# Fitting a nanobody to a viral tail protein, swap by swap

A binder has a mixed chemical problem to solve when greasy side chains, charges and exposed backbone lie close together. It must cover the nonpolar surface without stranding polar groups that would otherwise pair with water. The target here, a putative tail protein from a viral metagenome, posed that problem for a nanobody.

Target sequence: MASTLAQIRAGIATRLRTITGLRAYPYPVDNIAEVPAVVVATLSGDFLPVYSGAGWSGEARLVLLTGEATSEESWAALDVFLQAQGASSINAAFDGDTSLGLTDVSASIIRFENAGRREVGDPPTFLVGADFILRIEQGG

Starting nanobody: EVQLVESGGGLVQAGGSLRLFCAASGFTVSGALMAWLRQAPGKRREWVALIETDGSTAYADSVKDRFTISRDNAKNTVSLQMNSLKPEDTAIYFCARILEAFRFLWGQGTQVTVSS

Here is the predicted structure of the unmutated complex.
């Protein structure tokens, strides 16, 4: 009974929703109505041929957006989300519970990247954000 | 050439059923994250259903248990079975391939109108 990709996405969103004031989307969206928000974007990895079943090992990219790039509040919020610990820490949301609510999954944030100003949408809007890379092991 | 073509829309009475189809060319649907979205008049486009590369599915709360997304890898199509239709389901329905967090490949859409 291997957890599916849809279940993994839902578990990720559930962990992120433990952060008050953060809207979590388990799938990419073509627009963001409210910030701060996080989108579970791409998943990538290898399907592992296992003796008694299939497993999955890889990464999920989480895209955080905190607000407009002209707002000092947006930049201050980014710094808080990037911290290793704290009530608003993206890392801490997974550090205390790595299971995603699933019996065969372990997940943890391994890095962030691209922190700062970014373009979002068409026409583009300039927002503040960062990508978080979540390492996922499923199986066993 | 990469293309998505939706079909199967139309007028249906409330409580009725309709099945939408999306034909893909230029890529294989089995290797892609595919979705249906919809846009009602005067509203923003919203997510409806999606199917992952492993075949697992997810639904918006408003359509859960009424709509079923499925995939036919041999025909390279994705479909949306819509049951127990309500007037609020009236919208243009778009088939999409999700490429990145904010990058989608869209079809032209198919109109679904549910009359009371």
């Amino acid at each position: 009974m291997a957890s599916t990709l849809a279940q993994i996405r839902a578990g990720i969103a559930t962990r992120l929703r433990t952060i008050t004031g953060l809207r979590a989307y388990p799938y990419p969206v073509d627009n963001i109505a409210e910030v701060p928000a996080v989108v579970v974007a791409t998943l990538s990895g290898d399907f592992l041929p296992v003796y008694s079943g299939a497993g999955w090992s890889g990464e999920a990219r989480l895209v955080l957006l905190t607000g407009e790039a002209t707002s000092e509040e947006s930049w201050a919020a980014l710094d808080v989300f990037l911290q290793a610990q704290g009530a608003s820490s993206i890392n801490a949301a997974f550090d205390g519970d790595t299971s995603l609510g699933l019996t065969d999954v372990s997940a943890s944030i391994i890095r962030f990247e691209n922190a700062g100003r970014r373009e979002v949408g068409d026409p583009p809007t300039f927002l503040v954000g960062a990508d978080f890379i979540l390492r996922i092991e499923q199986g066993g | 050439e990469v293309q998505l073509v939706e079909s199967g829309g139309g007028l249906v009475q409330a409580g009725g059923s309709l099945r939408l189809f999306c034909a893909a060319s230029g890529f294989t649907v089995s290797g892609a994250l595919m979705a249906w979205l919809r846009q009602a008049p005067g509203k923003r486009r919203e997510w409806v259903a999606l199917i992952e590369t492993d075949g697992s599915t997810a639904y918006a709360d408003s359509v859960k248990d009424r709509f079923t997304i499925s995939r036919d890898n041999a025909k390279n199509t994705v479909s949306l079975q819509m049951n127990s239709l309500k007037p609020e389901d009236t919208a243009i329905y778009f088939c999409a391939r999700i490429l990145e967090a904010f990058r989608f490949l869209w079809g032209q859409g198919t109109q679904v109108t549910v009359s009371s």

Numbering runs sequentially along each chain, not by an antibody scheme. All structures and outcomes below are model predictions, untested by experiment.

In the starting model, the nanobody's CDR2 loop met a target helix at L5, A6 and R9. Its CDR3 lay across the target loop from P28 to I32 and reached strand residues including V39, V63 and V120. Each step was compared with the baseline, the best design up to that point.

## Step 1: F102->A/F104->R

Both swaps were in CDR3, where F102 packed against the target's I32, V39, L65 and V120, and F104 covered P28, V29 and D30. Versus the baseline, the variant was probably a much weaker binder. The model could not place it reliably. Losing both rings likely removed too much nonpolar contact, though their shares could not be separated.

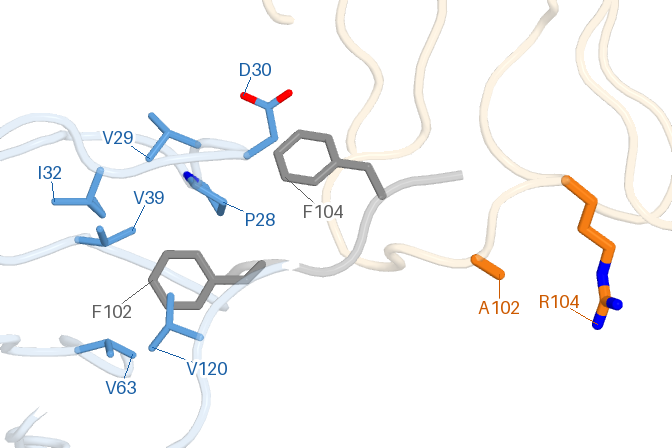
F102->A/F104->R overlaid on the baseline pose near P28, D30, I32 and V120, with old side chains gray, new ones orange and target residues blue. Only one of the repeated predictions is pictured each time, with dashes for its possible hydrogen bonds; the text follows the consensus of the predictions, so the two can differ.

## Step 2: E100->D

E100, in CDR3, only grazed the target's P28 and T42. With E100->D, the binder was expected to bind more tightly. Aspartate formed a salt bridge with the target's R61, suggesting that the shorter side chain positioned the same charge better. D100 joined the baseline.

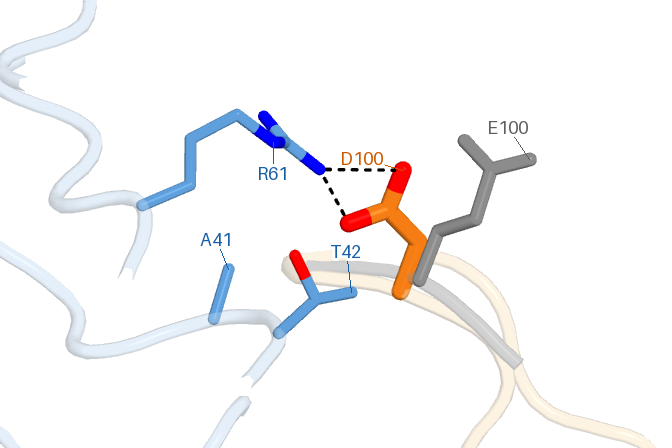
E100->D beside target A41, T42 and R61.

## Step 3: F104->L

This swap replaced the ring lying on the target's P28, V29 and D30. The predicted verdict was reduced binding. Leucine lost P28 and only brushed the other two, so a broad, flat side chain seemed to matter beyond mere greasiness.

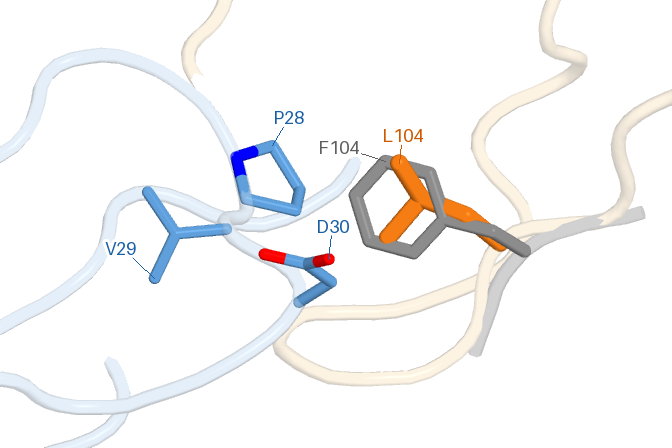
F104->L against target P28, V29 and D30.

## Step 4: L99->N

L99, in CDR3, made only glancing contact with the target's T42. The L99->N variant was probably far weaker than the baseline. No dependable pose emerged, which so faint a contact does not explain. Leucine may have supported the shape of CDR3 itself.

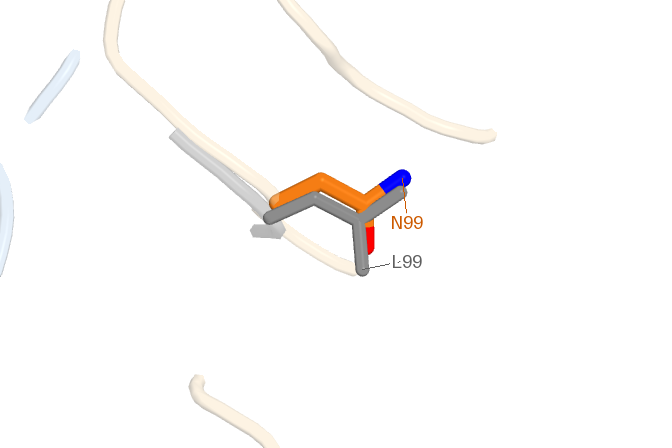
L99->N, with no target residue close enough to draw.

## Step 5: D54->E/A101->S/F104->Q

D54, in CDR2, packed on the target's L5 and hydrogen-bonded to its backbone. A101 touched V63 and shared a backbone hydrogen bond with V29, while F104 covered P28 through D30. With these swaps, the binder was expected to bind much less tightly. Its placement became uncertain, plausibly because polar groups now faced nonpolar surface.

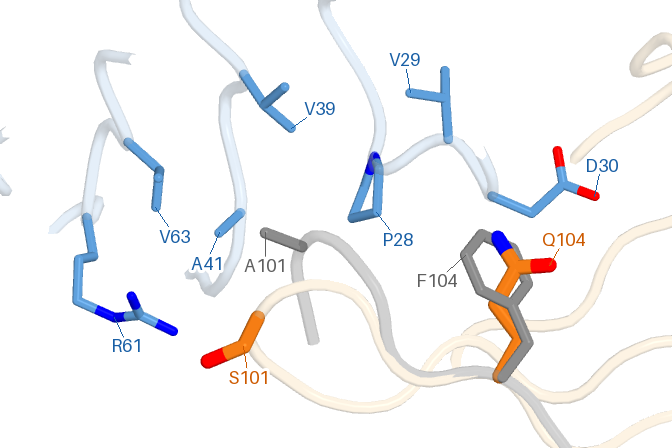
A101->S/F104->Q overlaid on the baseline pose near target P28, V29, D30 and V63.

## Step 6: D54->V/A58->V/D100->Q

In CDR2, D54 held the target's L5 backbone and A58 touched Y27; in CDR3, D100 paired with R61. The computed verdict was sharply reduced binding, with no trustworthy pose. Removing both carboxylates may have cost their polar anchors, but the swap at 58 could also have contributed.

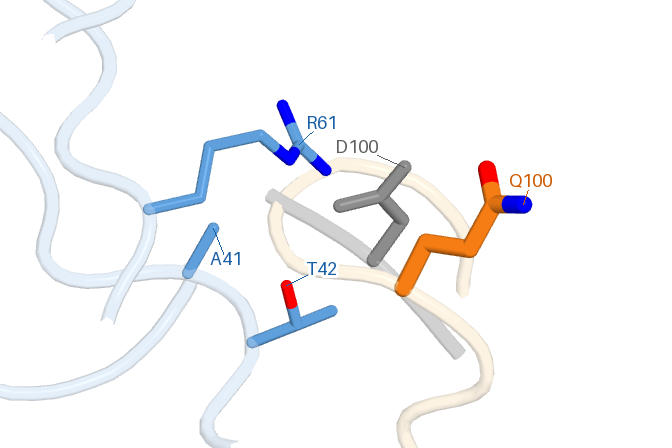
D100->Q overlaid on the baseline pose beside target A41, T42 and R61.

## Step 7: L50->I/A101->V

L50, in CDR2, rested on the target's Y27, while A101 touched V63 and bonded to the V29 backbone. Versus the baseline, this variant was probably the stronger binder.

I50 kept Y27, and V101 reached V39 as well as V63, likely filling nonpolar space that alanine left open. The binder's neighboring residues adjusted: L33 and E52 met Y27 as W47 left it, and F102 gave up V39 while gaining a backbone hydrogen bond to V29. Both swaps were carried forward.

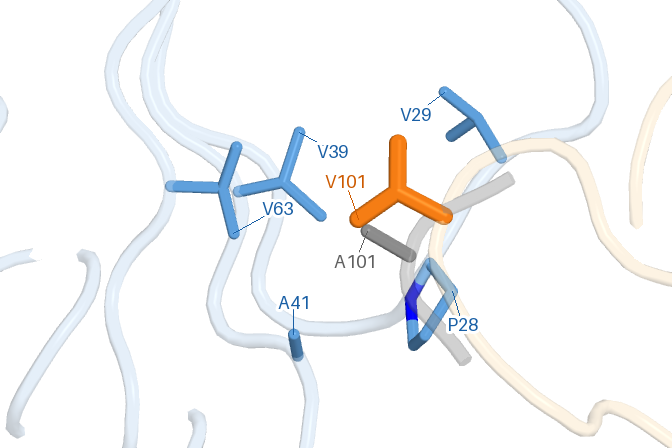
A101->V among target P28, V29, V39, A41 and V63.

## Step 8: T53->S/F104->G

T53, in CDR2, skimmed the target's L5, and F104 still lay on P28 through D30. With this pair, the binder was expected to bind far less tightly, and the model settled on no clear pose. Given step 3, deleting the ring was the likelier cause.

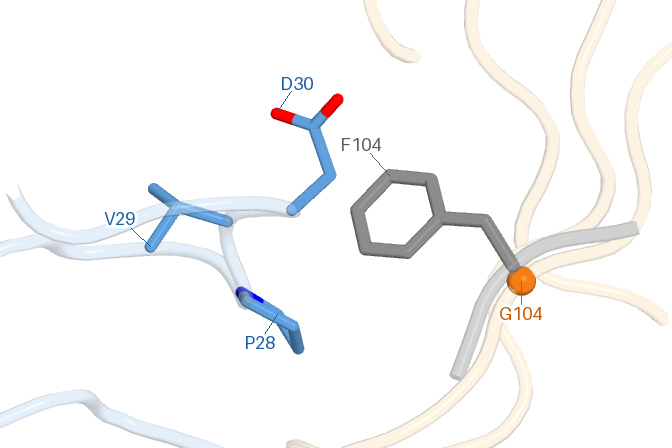
F104->G overlaid on the baseline pose at target P28, V29 and D30.

## Step 9: D100->S

D100 supplied the salt bridge to the target's R61. The modelled verdict on D100->S was greatly reduced binding. Serine lost the bridge and merely brushed P28. Together with step 2, this suggested that the position needed both a negative charge and the right reach.

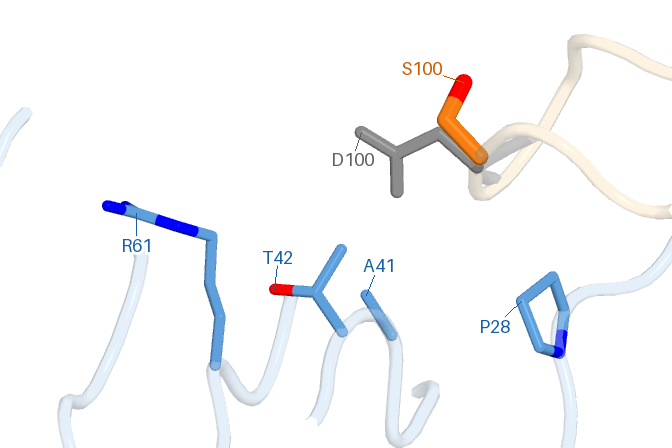
D100->S near target P28, A41, T42 and R61.

## Step 10: T53->I/F102->M/F104->Y

T53 hardly reached the target's L5. F102 bonded to the V29 backbone and packed on V29 through I32, L65 and V120, while F104 covered P28 through D30. This variant was probably a stronger binder than the baseline.

I53 now packed against L5. M102 retained D30, N31, V120 and the V29 bond, and added a backbone hydrogen bond with D122. Y104 kept the ring's contacts and hydrogen-bonded to the P28 backbone, while the binder's V101 gained V120. Better packing and new hydrogen bonds may both have helped, but no swap could take sole credit. All three entered the baseline.

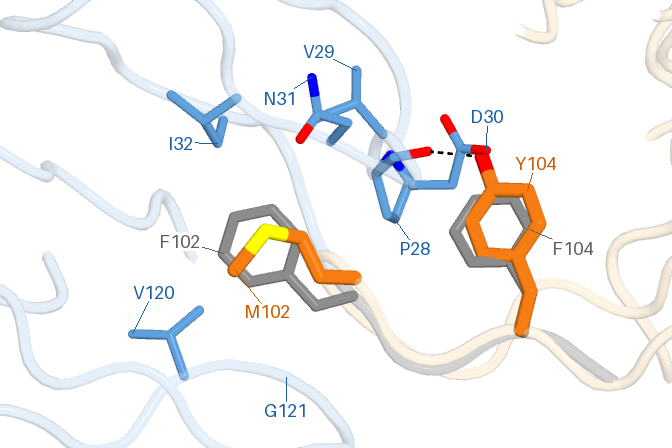
F102->M/F104->Y along target P28 through I32, V120 and G121.

## Step 11: V101->A

V101 nestled among the target's V39, V63 and V120. With V101->A, the binder was expected to bind much less tightly. Alanine kept only V63, and M102 picked up I32 but lost its bond to D122. Valine apparently both filled the hydrophobic patch and helped position its neighbor.

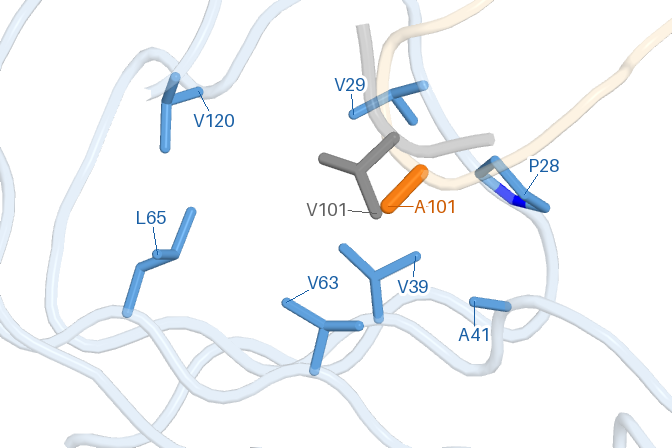
V101->A among target V39, V63, L65 and V120.

## Step 12: S56->M/M102->D/Y104->M

S56, in CDR2, touched the target's T4 and hydrogen-bonded to the A6 backbone. M102 bridged the V29 and D122 backbones, and Y104 covered P28 through D30. The predicted verdict was a steep loss of binding, without a credible pose. Possible causes included the lost hydroxyls, the missing ring and a new negative charge near the target's D30 and D122.

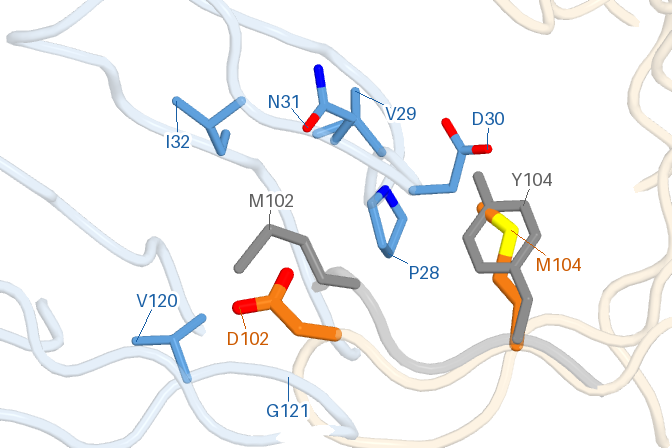
M102->D/Y104->M overlaid on the baseline pose near target P28 through I32 and V120.

## Step 13: L33->M/D54->E

L33, in CDR1, packed on the target's Y27, and D54 held L5 and its backbone. Versus the baseline, the variant was probably the weaker binder. Both new residues kept the same contacts, which left the decline unexplained, although longer side chains can cost more to immobilize.

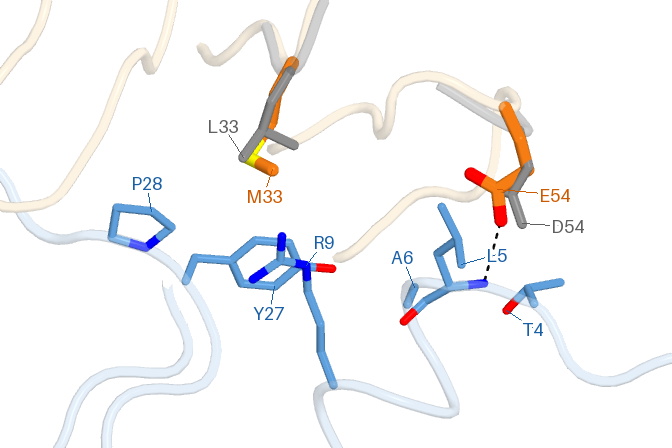
L33->M/D54->E near target L5, A6, R9 and Y27.

## Step 14: V101->A/M102->F

V101 contacted the target's V39, V63 and V120, while M102 packed on D30, N31 and V120 and bonded to the V29 and D122 backbones. With both swaps, the binder was expected to bind less tightly.

A101 kept only V63. F102 lacked methionine's backbone bonds but packed on I32, L65 and V120, and Y104 gained a bond to the V29 backbone. The drop was milder than in step 11, so the larger ring may have partly compensated for the small alanine.

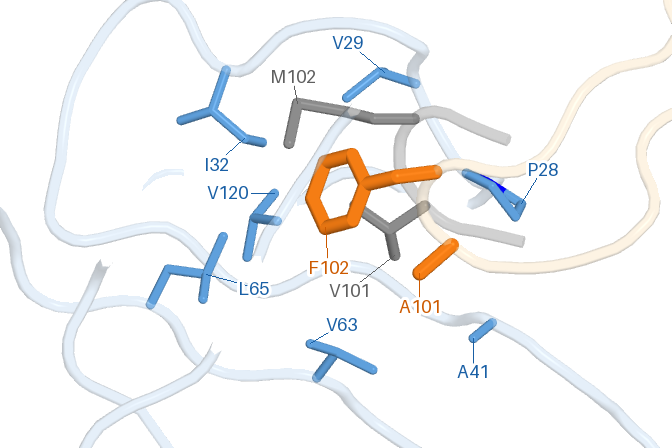
V101->A/M102->F near target I32, V63, L65 and V120.

## Step 15: I50->L/A58->L

I50 and A58 both touched the target's Y27. The computed verdict was essentially unchanged binding. L50 stayed on Y27, and L58 reached P26 instead. Elsewhere on the binder, W47 regained Y27 as L33 and E52 left it, and L33 and V101 met P28. These trades seemed to cancel, and the baseline stayed as it was.

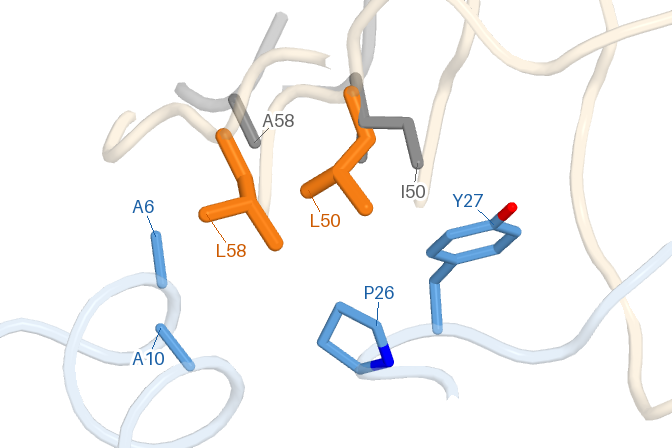
I50->L/A58->L beside target P26 and Y27.

## Step 16: L33->D/V101->I

L33 lay on the target's Y27, and V101 sat against V39, V63 and V120. This variant was probably much weaker than the baseline.

I101 kept valine's partners and added P28, whereas D33 left Y27 and only grazed R9. The binder's E52 gained a hydrogen bond to Y27 but stopped packing on R9, and I53 lost L5. A charge replacing leucine was the likelier culprit, though crowding by isoleucine could not be excluded.

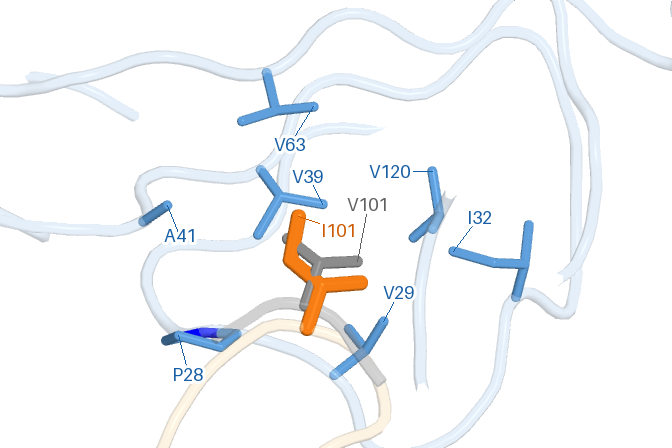
V101->I among target P28, V39, V63 and V120.

## Step 17: D54->Y/S56->K/D100->R

D54 and S56 hydrogen-bonded to the target's backbone at L5 and A6, and D100 paired with R61. With these swaps, the binder was expected to bind far less tightly. No convincing pose remained. Arginine would likely repel R61, and the bulkier CDR2 residues may have fitted poorly against the helix.

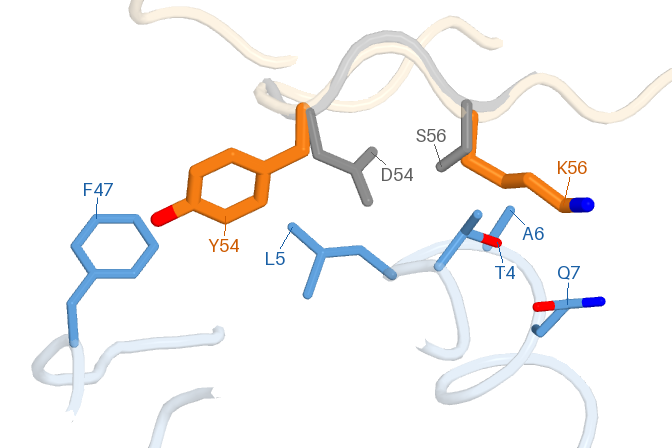
D54->Y/S56->K overlaid on the baseline pose near target T4, L5, A6 and Q7.

## Step 18: Y104->W

Y104 covered the target's P28 through D30 and hydrogen-bonded to the P28 backbone. The predicted verdict on Y104->W was reduced binding. Tryptophan covered the same residues but bonded to the V29 backbone instead, so its shape or bonding geometry may have suited the loop less well.

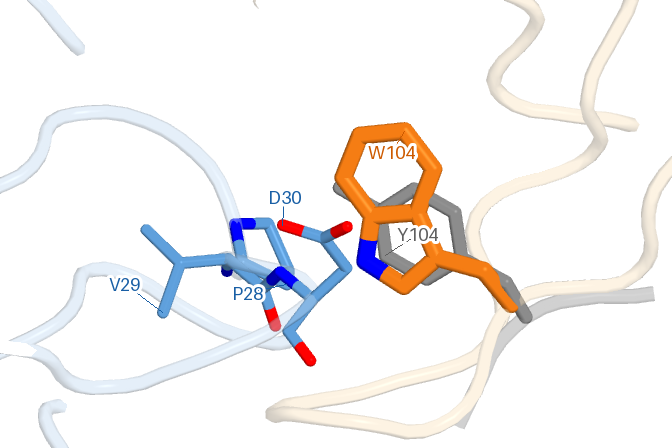
Y104->W against target P28, V29 and D30.

## The resulting design

The best design overall came from step 10 and carried L50->I/T53->I/E100->D/A101->V/F102->M/F104->Y. It was predicted to bind far better than the starting nanobody, with a confidently modelled interface.

Final nanobody: EVQLVESGGGLVQAGGSLRLFCAASGFTVSGALMAWLRQAPGKRREWVAIIEIDGSTAYADSVKDRFTISRDNAKNTVSLQMNSLKPEDTAIYFCARILDVMRYLWGQGTQVTVSS

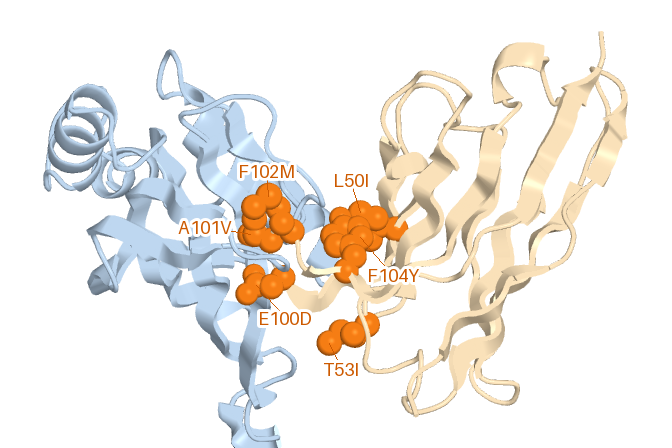
The whole final complex, with the target pale blue, the binder pale orange and side chains that differ from the start as orange spheres.

## What this target wants

The clearest preferences lay in the binder's CDR3. The predictions favored aspartate at 100 to meet the target's R61, and valine at 101 to fill the patch formed by V39, V63 and V120. At 104 they favored tyrosine or phenylalanine over the P28 loop. Position 102 suited a sizeable nonpolar residue, methionine in the best design, and leucine at 99 mattered despite its slight contact.

Elsewhere the evidence came from combined swaps and retained contacts. The favored design set the nonpolar L33, I50 and A58 against the target's Y27, and I53 against L5. Its short, polar D54 and S56 held the helix backbone, while E52 and the framework residue R45 paired with the target's R9 and D30.

The predictions argued against removing the charge at 100, shrinking 101, making 99 polar, or giving 104 either leucine or tryptophan. Less conclusively, they also disfavored burying new charges at 33, 102 or 104.